# Mutating a nanobody against a YwqG family protein

The target was a YwqG family protein from Burkholderiales, possibly a single domain of it.

Target sequence: MASKRPRPIKPAPLREYKVQITPCSPGEHAIADPDDPANDGLKTKFGGTPDWIQSEEWQKCPECKSAMTFVAQIDSFEMESRENPNSRKAGEQDYMFADVGMIYVFYCVSCATSASVVQYH

Starting nanobody, numbered sequentially along the chain: QVQLVESGGGLVQAGGSLRLSCAASGIDISDYAMAWYRQDPGKQRALVARINKYGYTKYDDSVKGRFTISRDNAKNTVHLQMNSLKPEDTAVYYCNARHRRLGLNYWGQGTQVTVSS

Predicted structure:
């Protein structure tokens, strides 16, 4: 008779998306007005400088303590909105980070390590 | 019926202080991000200060160190302490309550702030 033990529960995988990346033209910013609520959920980008929802939260490398390079911000791009082509109903959203939050990703070139922080509206 | 009622505006000399208040009714602001916006004639409203339901703040660069937003969830009020006022701070100031997840967005009728030199 096999014994019964609890097993770790892995989180279900998030909905998969294809990603296409288009470079900005010189002088162009990927997000023209990051504080405009019409752009909520539409502010995912790579490079440039972070569009902080709260105060700045620049990261230092946990290994060498040097300033880390901002890599990307990932918005809650499934938030329910008429302006959002990926809109999903509340409760059906995989990419809703807390209260319409944003994940900021940083990288240390010297140590090949990463860090991230989440901010909310 | 949701209402946001601003008070505390008026005329003040440069270098002076004002404290704006926003009293909310019909909603519980503890679930809302609260903000103050300003509007100059012929322009769109611009963010001055924001405080989310967790207490994290964001300020326009022109007011950092001079203005402080605060919330009192028990009294259902939000405040903007405006110190070291400048003539450039002259505008109509609006209270805003936003629930981004539910798409709810409420505005007050505004209060005039006038800073004389």
């Amino acid at each position: 008779m096999a014994s019964k033990r609890p097993r770790p529960i892995k989180p279900a995988p998030l909905r998969e998306y294809k990603v296409q990346i288009t470079p900005c033209s010189p002088g162009e910013h990927a997000i023209a007005d990051p504080d405009d609520p019409a752009n909520d959920g539409l502010k995912t980008k790579f490079g440039g400088t972070p569009d902080w929802i709260q105060s700045e939260e620049w990261q230092k490398c946990p290994e060498c303590k040097s300033a880390m390079t901002f890599v990307a911000q990932i918005d809650s791009f499934e938030m329910e909105s008429r302006e959002n082509p990926n809109s999903r109903k509340a409760g059906e959203q995989d990419y809703m980070f807390a209260d319409v939050g944003m994940i900021y990703v940083f990288y240390c070139v010297s140590c090949a390590t990463s860090a991230s922080v989440v901010q909310y509206h | 019926q949701v209402q946001l009622v601003e008070s505390g505006g008026g005329l003040v000399q440069a270098g002076g202080s004002l404290r704006l208040s926003c009293a909310a009714s019909g909603i519980d602001i503890s679930d809302y991000a609260m903000a103050w916006y300003r509007q100059d004639p012929g322009k769109q409203r611009a963010l001055v200060a924001r405080i989310n339901k967790y207490g994290y703040t964001k300020y326009d660069d022109s007011v950092k160190g001079r203005f402080t937003i605060s919330r009192d969830n028990a009294k259902n009020t939000v405040h903007l302490q405006m110190n070291s006022l400048k003539p450039e701070d002259t505008a109509v100031y609006y209270c805003n309550a936003r629930h981004r997840r539910l798409g709810l967005n409420y505005w007050g009728q505004g209060t005039q702030v006038t800073v004389s030199s």

All structures and binding effects were predicted by computer, and none was measured.

## Round 1: K58A

Compared with the starting design, the binder carrying K58A showed a predicted loss of affinity and was dropped. Lys58, in CDR2, had formed a salt bridge with the target's Asp35, hydrogen-bonded to its Trp52 backbone and rested against its Ile53. The mutant could not be placed reliably, but alanine has neither the charge nor the reach for those jobs.

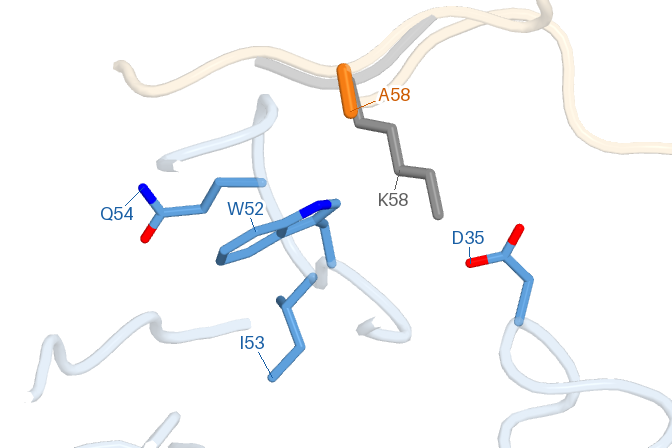
K58A overlaid on the earlier pose, with the old side chain gray, the new one orange and target residues Asp35, Trp52, Ile53 and Gln54 blue. Dashes in these pictures mark polar contacts in a single prediction; the text follows the consensus of the predictions, so the two can differ.

## Round 2: D31N/N52T

Carrying D31N/N52T, the binder formed a much weaker predicted interaction than the working design, still the starting sequence. Asp31 in CDR1 had no lasting target contact, whereas Asn52 in CDR2 hydrogen-bonded to the target's Tyr120 backbone and touched its His121. That makes Asn52 the likelier source of the loss, although the mutations were not separated and the new pose was uncertain.

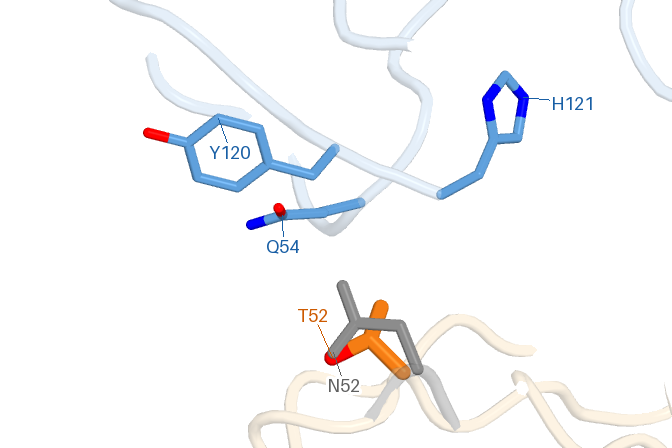
N52T superimposed on the earlier pose, near target Tyr120 and His121.

## Round 3: R50W

In terms of binding, R50W presumably made the nanobody inferior to the working design. Arg50 in CDR2 had paired with the target's Asp35 and donated a hydrogen bond to its Ile53 backbone. No dependable pose emerged, but a bulky, neutral tryptophan cannot replace a salt bridge.

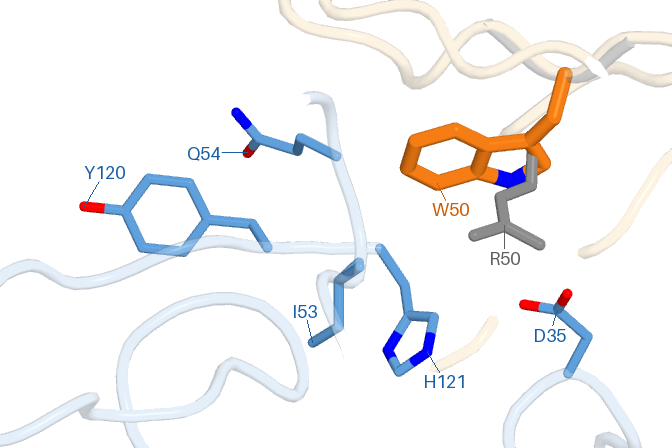
R50W laid onto the earlier pose, beside target Asp35 and Ile53.

## Round 4: N52G

With N52G, the binder lost predicted affinity relative to the working design, and its placement was unclear. Glycine leaves no side chain to meet the target's Tyr120 backbone or His121, so this single change suggested that Asn52 actively contributes.

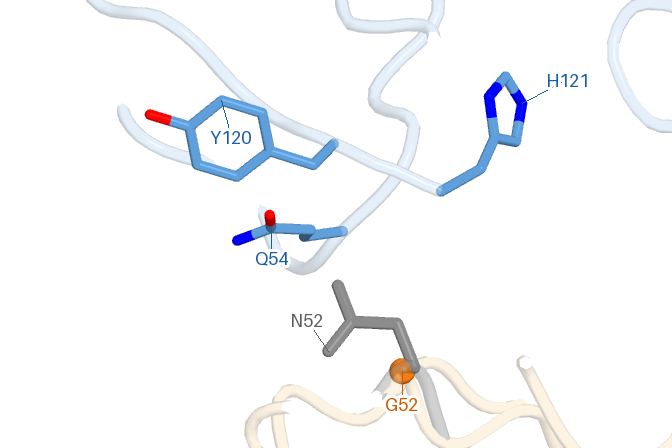
N52G overlaid on the earlier pose, by target Tyr120 and His121.

## Round 5: Y56M/K58H

The Y56M/K58H binder was modelled to interact more weakly than the working design, with no convincing pose. In CDR2, Tyr56 had lain against the target's Gln54, and Lys58 had paired with its Asp35. Histidine is shorter than lysine and mostly neutral, so it may have given up that salt bridge, but methionine could share the blame.

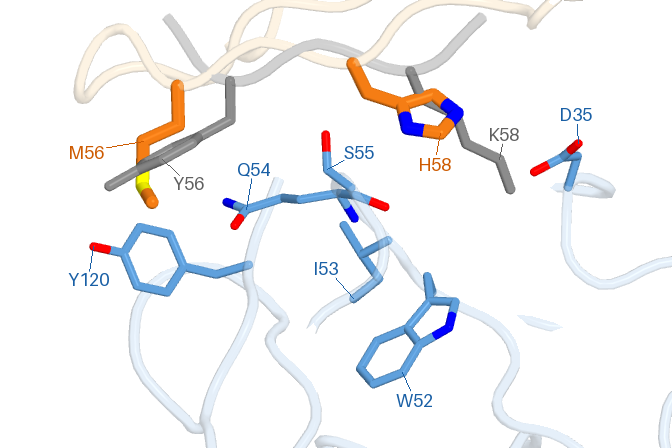
Y56M/K58H, with target Asp35, Trp52, Ile53 and Gln54.

## Round 6: A33Y

A33Y was expected to make the nanobody a poorer binder than the working design. Ala33 in CDR1 had only grazed the target's His121. A tyrosine ring may need more room than that gap offers, though the mutant's pose was too uncertain to confirm crowding.

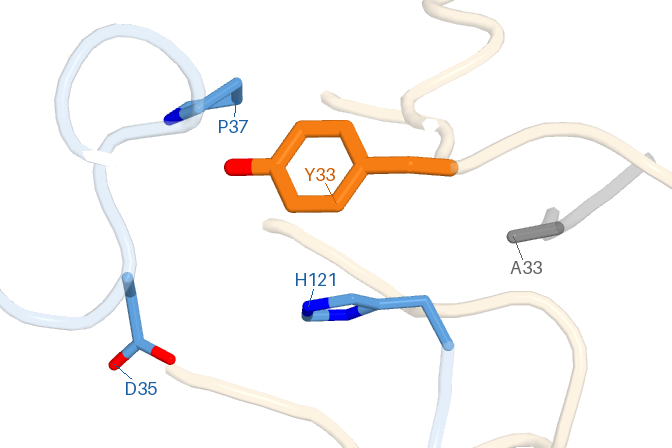
A33Y, near target Asp35, Pro37 and His121.

## Round 7: R100T

Relative to the working design, the binder carrying R100T showed a predicted gain in affinity. Arg100 in CDR3 had formed a salt bridge with the target's Asp40 and touched its Val100 and His121. Threonine gave up Asp40 but kept the other two. Elsewhere, the binder's framework Tyr37 gained a hydrogen bond to the target's Asp35 backbone, and its Lys58 settled against target Trp52.

A compact side chain may have let the whole nanobody seat better, outweighing the lost salt bridge. R100T entered the working design.

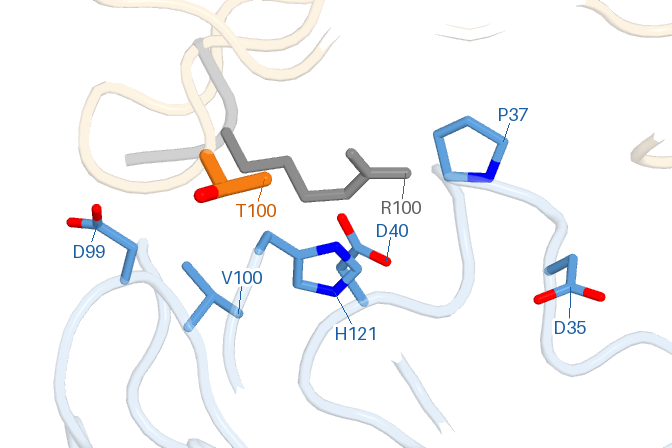
R100T, with target Asp40, Val100 and His121.

## Round 8: T100S/G103H

With T100S/G103H in CDR3, the computed interaction roughly matched that of the working design. Ser100 kept threonine's contacts and added a hydrogen bond to the target's Asp40. Gly103 had only skimmed the target's Met79 and Glu80, while histidine leaned on Met79 and hydrogen-bonded to the Glu80 backbone. The added contacts do not explain the flat result, and neither mutation was kept.

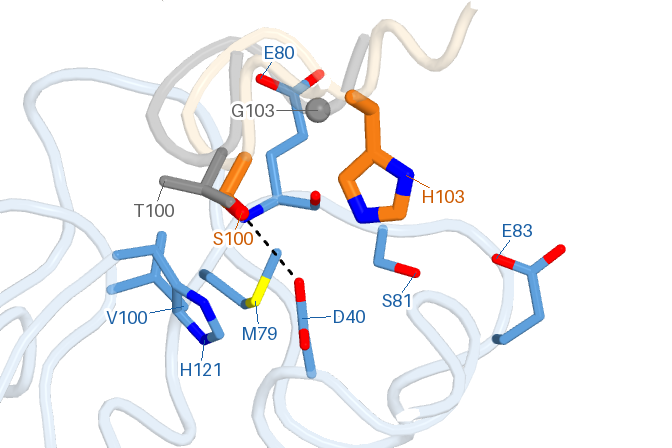
T100S/G103H, with target Asp40, Met79, Glu80, Val100 and His121.

## Round 9: N52F/N105Q

N52F/N105Q presumably left the binder far inferior to the working design, and its position could not be pinned down. Phenylalanine cannot donate Asn52's hydrogen bond to the target's Tyr120. Asn105 in CDR3 had touched the target's Pro37, and the effect of lengthening it to glutamine was not isolated.

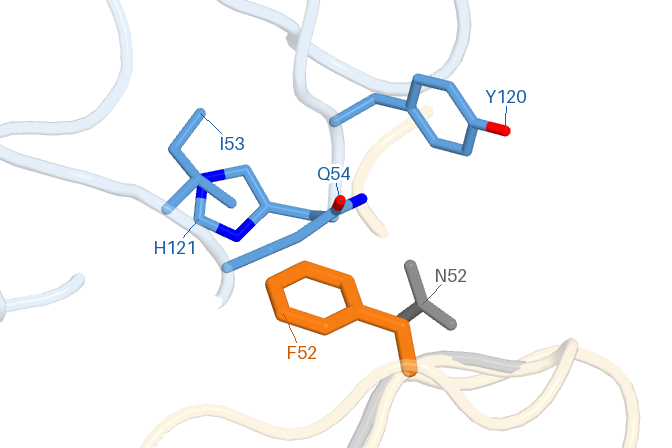
N52F superimposed on the earlier pose, near target Tyr120 and His121.

## Round 10: R50W/R101K

The binder carrying R50W/R101K showed a large predicted loss of affinity against the working design and had no reliable pose. Arg101 in CDR3 had merely brushed the target's Asp99 and Val100, and lysine preserved its charge. Removing Arg50's salt bridge to target Asp35 was the stronger suspect, given Round 3, though R101K may have contributed.

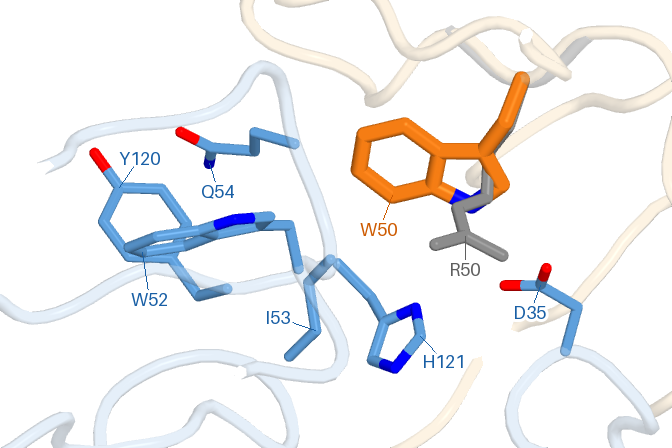
R50W laid onto the earlier pose, with target Asp35, Trp52 and Ile53.

## Round 11: N52L

Carrying N52L, the binder was predicted to interact far more weakly than the working design, with its placement unresolved. Leucine is close to asparagine in size but has no polar group. The loss therefore hinted that filling the space is not enough, and that the target's Tyr120 backbone needs a hydrogen-bond partner.

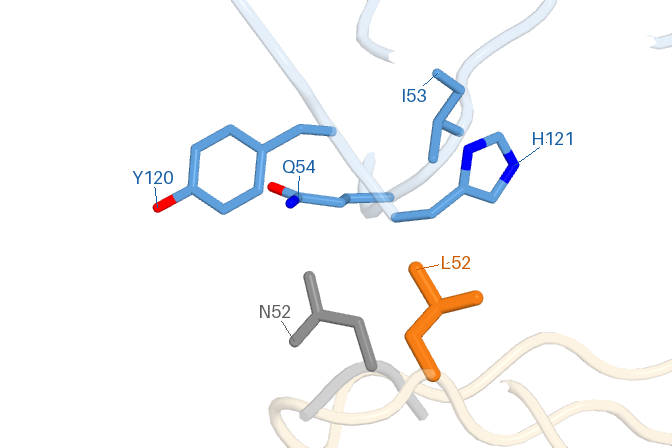
N52L, beside target Tyr120 and His121.

## Round 12: G103H/N105W

For binding the target, G103H/N105W was predicted to make the nanobody far superior to the working design. His103 now rested against the target's Ala38 and Ser81, a different placement from Round 8. Trp105 kept asparagine's contact with target Pro37 and extended it to Ala38. Elsewhere, the binder's Tyr54 gained a hydrogen bond to target Asp99, its Arg98 reached His121, and its Thr100 traded Val100 for Asp99.

Proline and alanine offer a small nonpolar surface that flat rings can cover, which plausibly explains the gain. This round could not divide the credit, and both mutations joined the working design.

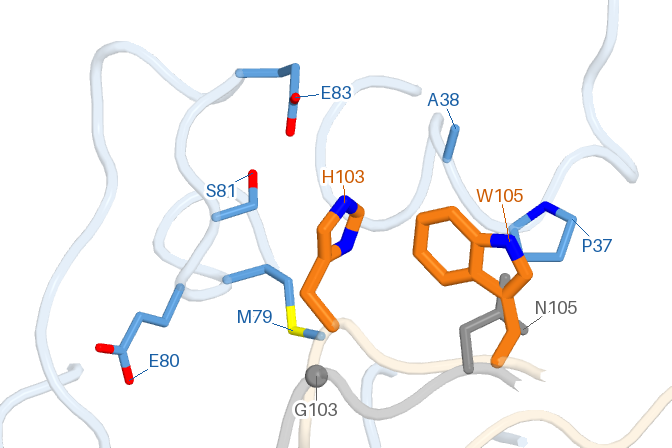
G103H/N105W, with target Pro37, Ala38 and Ser81.

## Round 13: H103S

Compared with the updated working design, the H103S binder showed a predicted drop in affinity. Serine still touched the target's Ser81 but no longer reached its Ala38. With Trp105 present, the histidine ring therefore appeared to make its own contribution, perhaps by spanning both residues. His103 stayed.

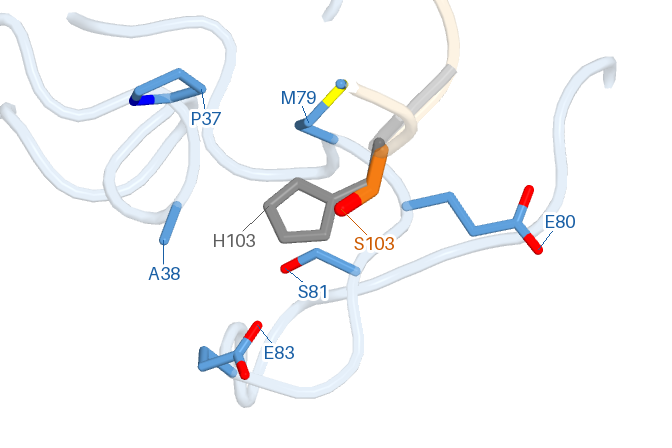
H103S, near target Ala38 and Ser81.

## Round 14: R50K/K53T

With R50K/K53T in CDR2, the modelled interaction was much weaker than the working design's. Lys50 kept the hydrogen bond to the target's Ile53 backbone but lost the Asp35 salt bridge. Thr53 scarcely reached target Asp99, which Lys53 had paired with. The binder's Asn52 and Tyr54 also lost their hydrogen bonds, and Lys58 lost its salt bridge.

These contacts seem to support one another, and keeping the charge at position 50 did not preserve them. Either mutation could have started the unravelling.

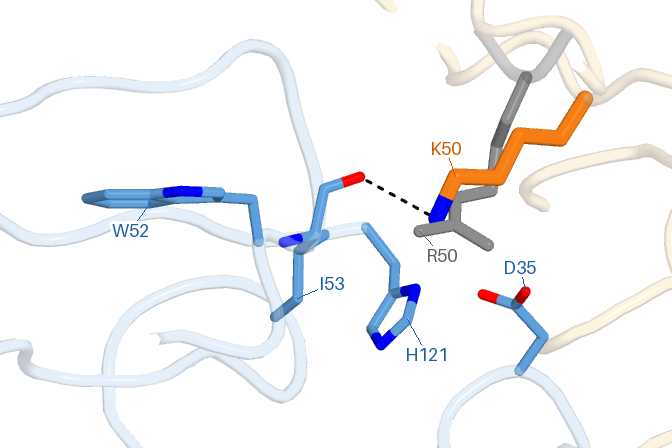
R50K, with target Asp35, Trp52 and Ile53.

## Round 15: R98Q/L102V

R98Q/L102V in CDR3 was expected to make the binder markedly inferior to the working design. Arg98 had formed a salt bridge with the target's Asp40, hydrogen-bonded to its His121 and Asp35 backbone, and touched Pro37. Glutamine retained only Pro37 and a hydrogen bond to Asp40. Position 102 hardly met target Met79 before or after, and the binder's His103 gained a hydrogen bond to Ser81. Losing arginine's network was the likelier cause, though it was not tested alone.

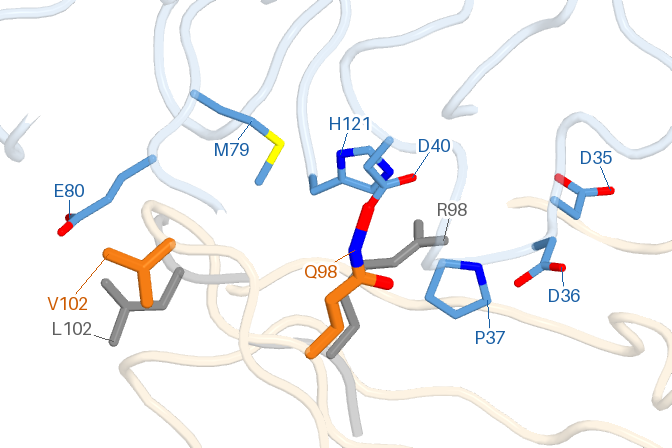
R98Q/L102V, with target Asp35, Pro37, Asp40, Met79 and His121.

## Round 16: N52Y

The binder carrying N52Y showed a steep predicted loss of affinity relative to the working design, and no trustworthy pose. Tyrosine can hydrogen-bond, but its hydroxyl lies much farther out than asparagine's amide. Like the other replacements here, it probably failed to put a donor where the target's Tyr120 backbone could use it.

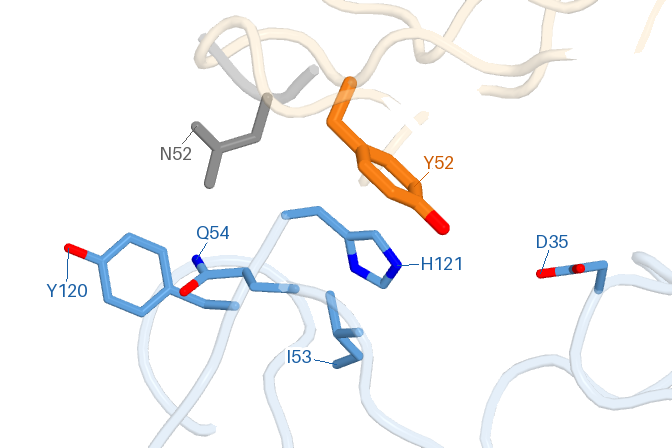
N52Y, near target Tyr120 and His121.

## What this target wants from a binder

The best design overall carried R100T/G103H/N105W. It was predicted to bind far better than the start, with moderate confidence in the modelled interface.

Final sequence: QVQLVESGGGLVQAGGSLRLSCAASGIDISDYAMAWYRQDPGKQRALVARINKYGYTKYDDSVKGRFTISRDNAKNTVHLQMNSLKPEDTAVYYCNARHTRLHLWYWGQGTQVTVSS

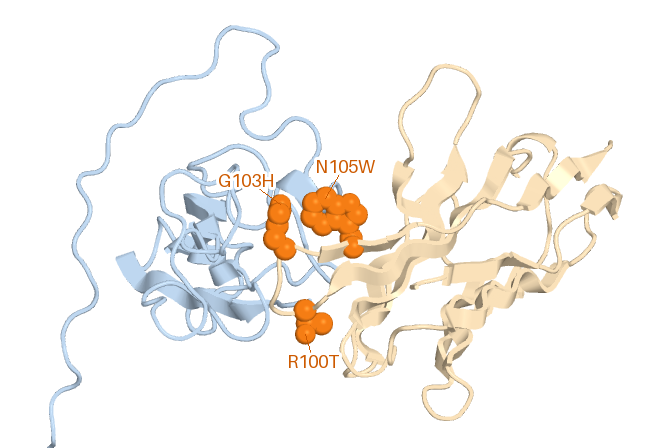
The final complex, with the target pale blue, the binder pale orange and the side chains that differ from the start as orange spheres.

The predictions favor long, positive side chains facing the target's aspartates: the binder's Arg50 and Lys58 at Asp35, Lys53 at Asp99, and Arg98 at Asp40. Positions 50 and 58 have the firmest support, since each was mutated alone. The binder's position 52 favors asparagine, whose short amide reaches the target's Tyr120 backbone.

In the binder's CDR3, the models prefer compact threonine over arginine at 100, so a salt bridge is not automatically an asset. They also favor rings at 103 and 105, with histidine spanning target Ala38 and Ser81 and tryptophan covering Pro37 and Ala38.

The predictions argue against removing CDR2's positive charges, replacing Asn52, putting a bulky ring at 33 or shrinking His103 to serine.